The binder covered a patch of strands, loops and a short stretch of helix on a DUF1854 domain-containing protein from Eubacteriales, a surface that mixed aliphatic and aromatic side chains with several basic ones. The binder was a 70-residue minibinder that met this patch with its first two helices. All structures and effects on binding described here were computed, and none was measured.

Target sequence: MRRERAVIQYIDGPEIKITENDGIFVDAEFFHTGEKLTNLEVHRLFPKSGGNHYLVLLDEDGEQRAIIRDAEQLMPESKEVVIRALKEYYTMPRITKIQKMTEKFLIWMWTVETDRGVITFEIRNHMASIKPLYDGRVLIKDANDNRYEVLDYRKLDMKSRKMLEPKL

Starting binder sequence: MEDEREREDAIREIRIMINVIKNLLEQGNIELAKEFLEVLLEMVKEFGIEDEELEREIEELFKEIAEKMR

The first trial made the swaps V20L+F36I. In the binder, V20 on helix 1 lay against target Q64 and I67, and F36 on helix 2 against target L45, F46 and Y54. It would seem that the pair left predicted affinity higher, and it became the running best. L20 kept both partners, while I36 rested on Y54. Nearby, binder N23 and E35 gained hydrogen bonds to target Q64 and Y54. A longer side chain on one helix and a smaller one on the other may have seated the binder better.

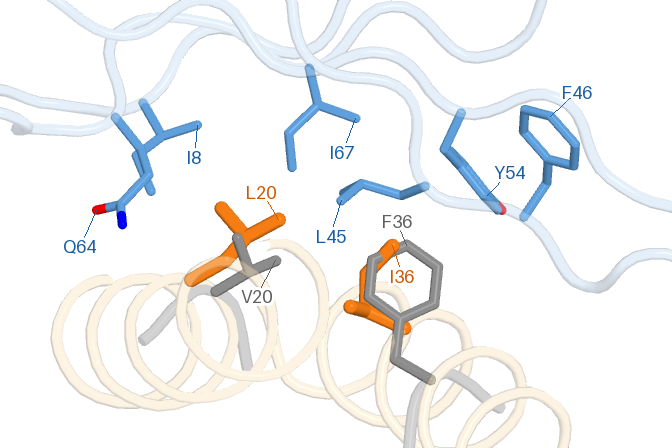
V20L+F36I near target L45, F46, Y54, Q64 and I67, with old side chains gray, new ones orange and target residues blue. Dashes in these pictures mark polar contacts in a single prediction; the text follows the consensus of the predictions, so the two can differ.

Next came E8D+R12A+L20I, all on helix 1. E8 formed a salt bridge with target R94 and touched L151, R12 bonded to target Y89 and E149, and L20 contacted target Q64 and I67. The model indicated greatly impaired binding, with no reliable placement of the binder. A shorter acid might have fallen short of R94, and alanine could not replace arginine's bonds, but the swaps could not be judged separately.

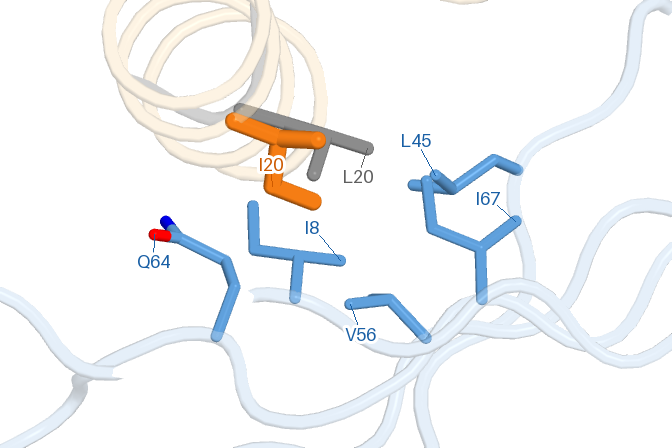
L20I, overlaid on the earlier pose, near target L45, Q64 and I67.

L20A+E42Y changed the leucine facing target Q64 and I67, along with a helix 2 glutamate lying on target P47. Following these swaps, the binder was expected to bind far less tightly, and its position became uncertain. Alanine plausibly left a gap over I67, though the bulky tyrosine could also have interfered.

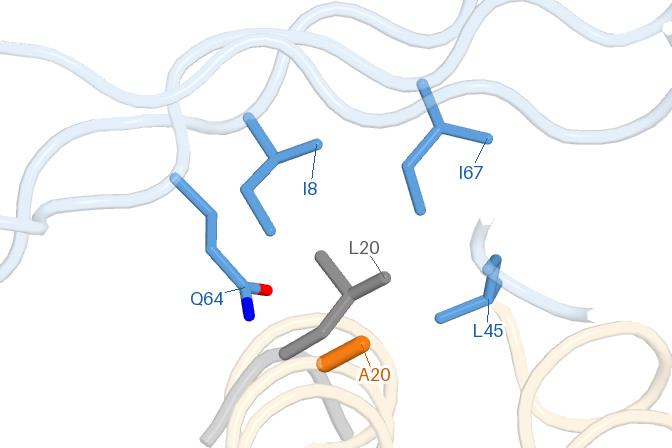
L20A with target I8, L45, Q64 and I67.

R12Y+E35I replaced two charged binder residues. R12 had a hydrogen bond to target Y89 and a salt bridge to E149, and E35 had the same kinds of link to target Y54 and R69. Per the model, the pair probably lowered affinity sharply. No dependable complex emerged, perhaps because salt bridges on both helices were removed at once.

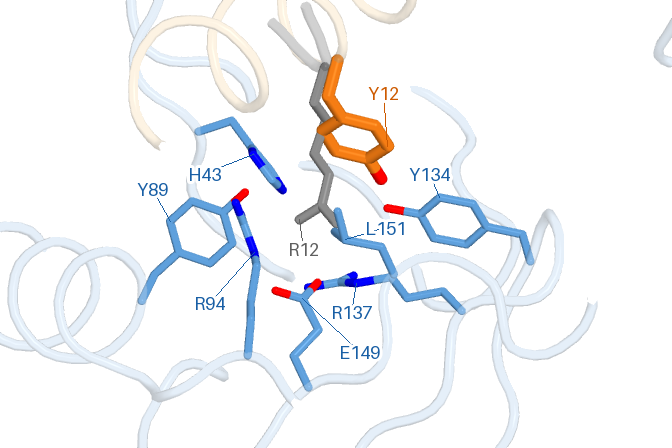
R12Y, superimposed on the earlier pose, among target H43, Y89, Y134, R137 and E149.

In D9E+E46P, the outgoing D9 touched target Y90 and paired with R94, while E46 lay along target P47 and K48 and bonded to the K48 backbone. The prediction marked this variant as strongly affinity-lowering and gave it no settled pose. Proline lacks the amide hydrogen that a helix relies on and may have distorted helix 2. Lengthening the acid at position 9 may also have upset its pairing.

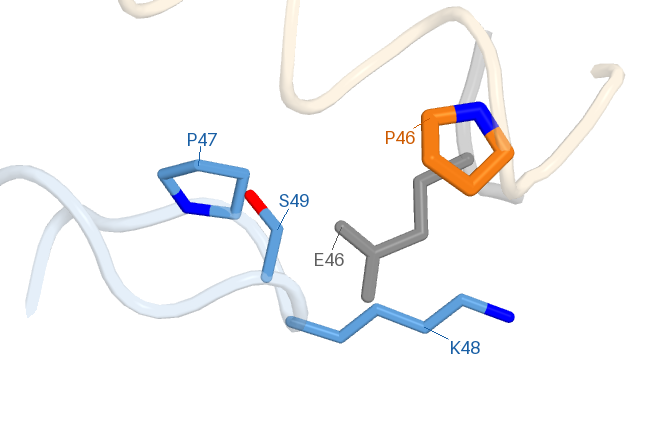
E46P, set onto the earlier pose, beside target P47, K48 and S49.

I14A+N19S trimmed two helix 1 residues. I14 had no lasting contact with the target, and N19 only grazed target Q64. The variant's predicted affinity increased, making it the running best. S19 formed a hydrogen bond with Q64, and binder E46 and F47 settled against target F46. The short hydroxyl side chain may have suited the distance to Q64. A14 still made no stable contact, so any contribution from it was probably indirect.

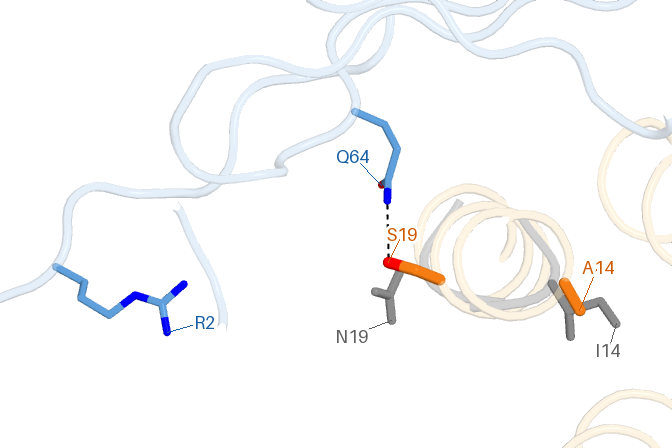
N19S+I14A, shown with target R2 and Q64.

The following trial was E13N+Q27E+E42V. Binder E13 was hydrogen-bonded to target Y90, Q27 rested on target V7, and E42 now lay on target F46. It would seem that these swaps left modelled affinity much lower. N13 bonded to the backbone of target R44 and L45 instead, E27 bonded to target Y10, and V42 stayed on F46. Binder I36, however, came away from target Y54 and I67. The new hydrogen bonds apparently did not compensate for that packing and the Y90 link.

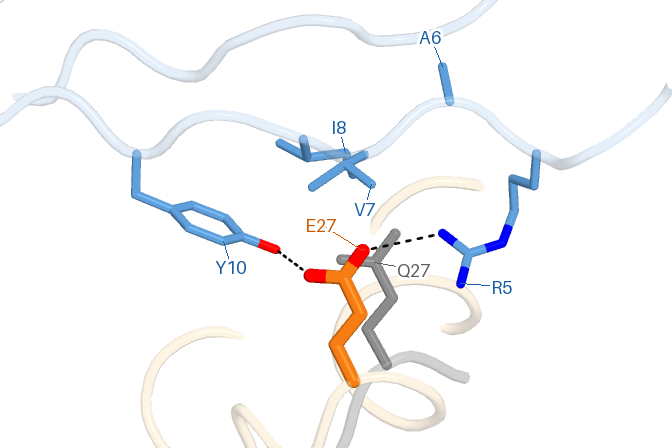
Q27E next to target A6, V7, I8 and Y10.

R5Y+S19M altered two polar contacts on helix 1. Binder R5 bonded to the backbone of target Y89, Y90 and M92 and formed a salt bridge with D115, while S19 bonded to target Q64. The model pointed to severely impaired binding. Y5 bonded to target R94 and lay against D115, but lost the backbone bonds and the salt bridge, and M19 merely leaned on Q64. Arginine can donate hydrogen bonds in several directions, which tyrosine probably could not match here.

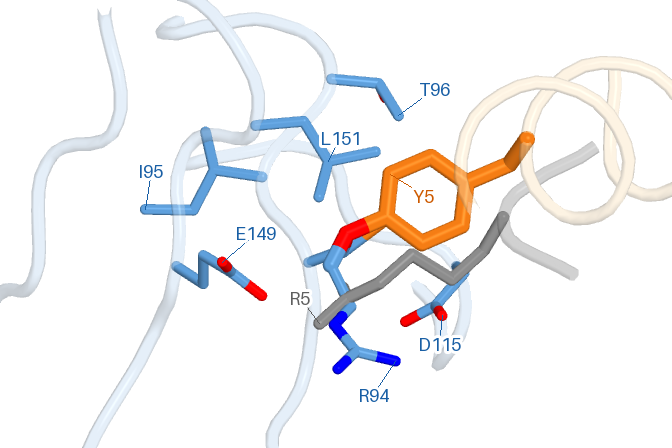
R5Y, with the old binder laid onto the new pose, near target R94 and D115.

R5G+F47Q changed the same binder arginine, with its backbone bonds and its bridge to target D115, plus a helix 2 phenylalanine resting on target F46. After these swaps, the binder was predicted to hold the target far less tightly, and it could not be placed with confidence. Glycine offered nothing in place of arginine's network, and glutamine was likely a poorer partner for an aromatic ring.

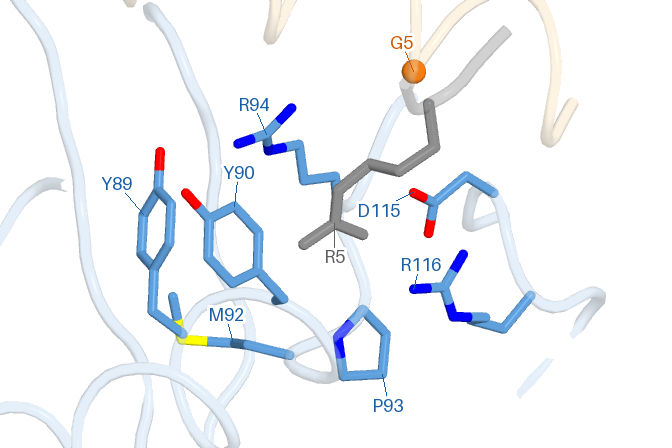
R5G, mapped onto the earlier pose, with target Y89, Y90, M92 and D115.

Then came E13D+V39F+M43V. E13 held the hydrogen bond to target Y90, and V39 and M43 on helix 2 both touched target F46. According to the model, the set probably cut affinity steeply. D13 no longer bonded to Y90, possibly being too short. F39 touched both F46 and Y54, and V43 remained on F46, but binder L32 and I36 left target I67. The added ring may have shifted helix 2.

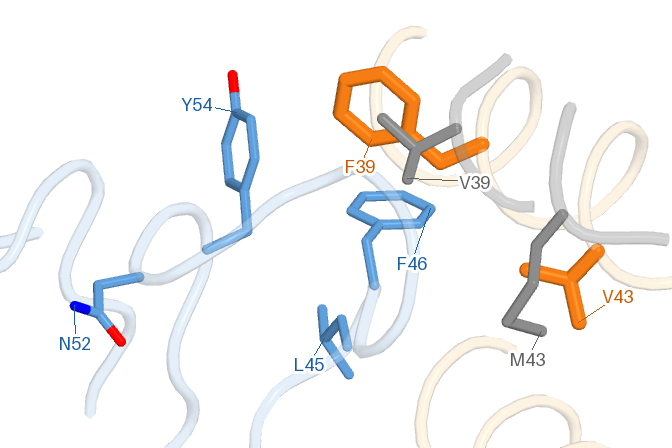
V39F+M43V around target L45, F46 and Y54.

E6D+L20S paired a swap at binder E6, which had no steady partner on the target, with one at L20, then resting on target Q64. The variant was computed to be strongly affinity-lowering and had no trustworthy pose. Serine was the likelier cause, since it put a small polar group near several hydrophobic target residues.

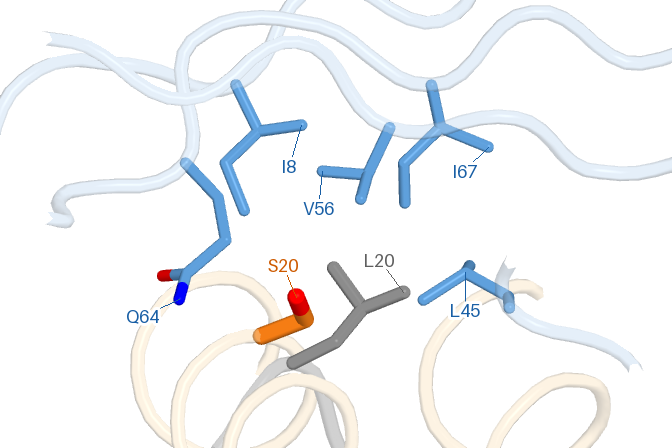
L20S with target I8, L45, V56, Q64 and I67.

E6Y+M43L again changed E6, which lacked a stable target contact, together with M43, which lay on target F46. The variant's expected affinity decreased. Y6 found no partner either, L43 still touched F46, and binder Q27 lost its contact with target V7. These small changes did not clearly explain the result.

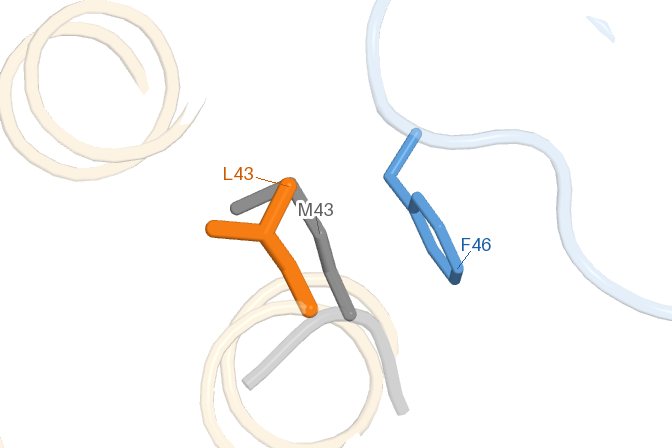
M43L beside target F46.

R12W+I16L+M43G involved both helices. Binder R12 bonded to target Y89 and E149 but also sat near the like charges of R94 and R137. I16 touched target H43 and L58, and M43 touched target F46. It would seem that the trio left predicted affinity much higher, and it became the running best.

W12 lay against target H43, Y134 and R137, L16 kept L58, and G43 hardly reached F46. Binder L20 and L24 also made contact with target I67. Tryptophan plausibly relieved charge repulsion while offering a broad face to the target's rings and arginine. Tyrosine and alanine would also have removed the charge, so size and shape may have mattered, although accompanying swaps clouded each comparison.

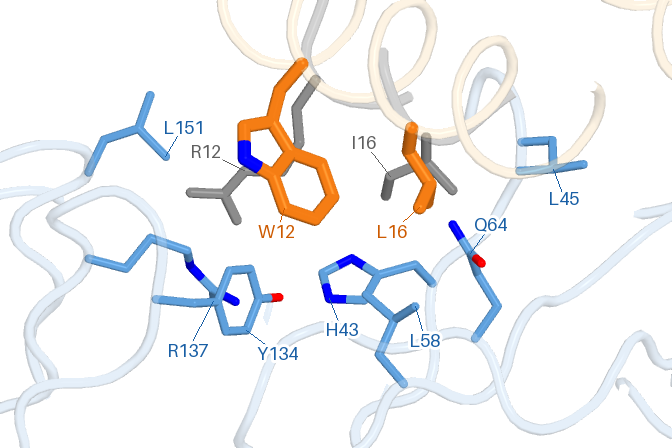
R12W+I16L among target H43, L58, Y134 and R137.

In N23L+E46K, the outgoing N23 was hydrogen-bonded to the target's R5 and Q64, while E46 only skimmed target K48 and S49. The computed result was heavily impaired binding. L23 lay on target I8, and K46 had no steady contact. Binder S19 and Q27 also lost their bonds to target Q64 and the I8 backbone. Leucine may have unravelled a cluster of polar contacts, and lysine may have been repelled by K48.

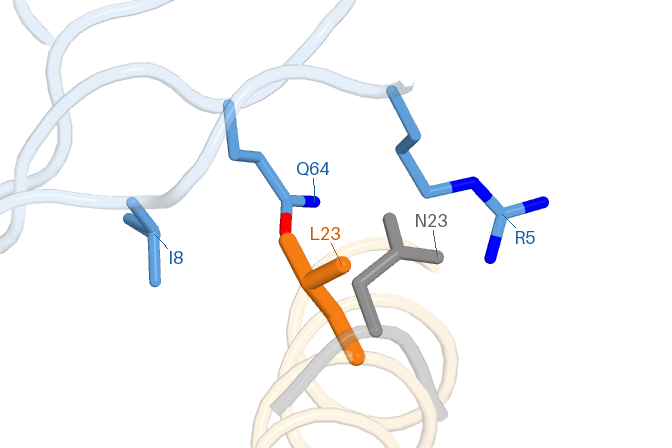
N23L with target R5, I8 and Q64.

E8L+L40E exchanged an acid and a leucine. Binder E8 paired with target R94 and touched L151, and L40 on helix 2 rested on target F46. With these swaps, the binder was expected to bind less tightly. L8 barely met R94, E40 barely met F46, and binder F47 also lost its contact with F46. Each site probably received the chemistry better suited to the other.

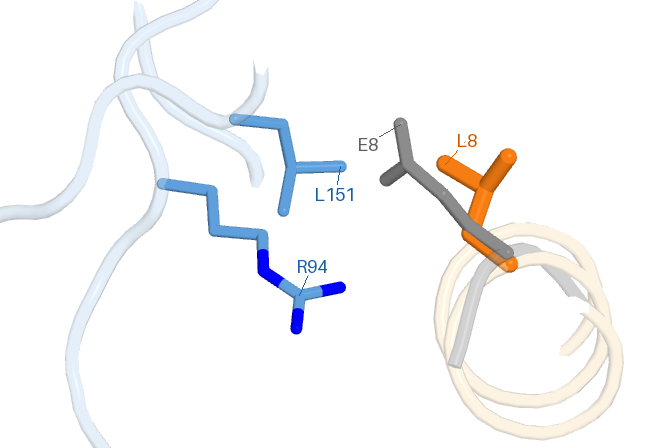
E8L near target R94 and L151.

E8S+W12Y+E13Q changed three helix 1 residues. E8 formed the salt bridge to target R94, W12 covered target H43, Y134 and R137, and E13 bonded to target Y90. Per the model, the combination probably lowered affinity. All three replacements only brushed the target. Serine could not form the salt bridge, tyrosine offered a smaller ring system, and neutral glutamine was likely a weaker hydrogen-bond acceptor than glutamate.

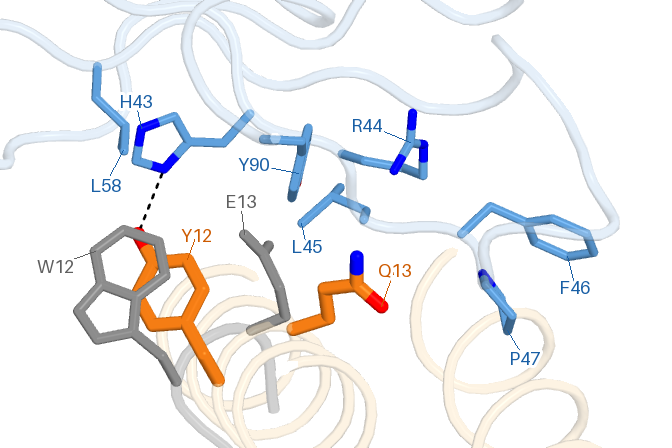
E13Q+W12Y with target H43, R44, L45, P47 and Y90.

The best design overall therefore carried V20L+F36I, I14A+N19S and R12W+I16L+M43G. It had a confidently modelled interface and was predicted to bind far better than the starting binder.

Final binder sequence: MEDEREREDAIWEARLMISLIKNLLEQGNIELAKEILEVLLEGVKEFGIEDEELEREIEELFKEIAEKMR

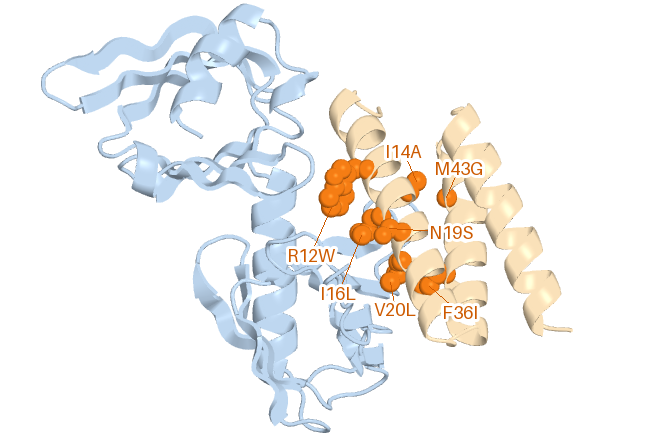
The whole final complex, with the target pale blue, the binder pale orange and side chains that differ from the start as orange spheres.

Because swaps always came in groups, the lessons about single positions remained inferences. Near the start of helix 1, the predictions favored complementary charges: arginine at binder position 5 for target D115 and the backbone around M92, E8 and D9 for target R94, and E13 for target Y90. Position 12 did best with a large aromatic, tryptophan, against target H43, Y134 and R137.

Further along, they favored leucine at binder positions 16 and 20, over target L58 and I67, followed or flanked by hydrogen-bonding side chains: S19 and N23 for target Q64, and Q27 for the backbone of target A6 and I8. On helix 2, the favored design placed E35 and I36 at target Y54 and hydrophobic L40 and F47 at target F46, while position 43 needed no side chain.

The changes to avoid, as far as the predictions went, were replacing binder R5, shortening or neutralizing E8 or E13, shrinking or reshaping L20, and making position 19 or 23 hydrophobic. The same held for putting polar residues at 40 or 47 against target F46, and proline or lysine at 46 beside target K48.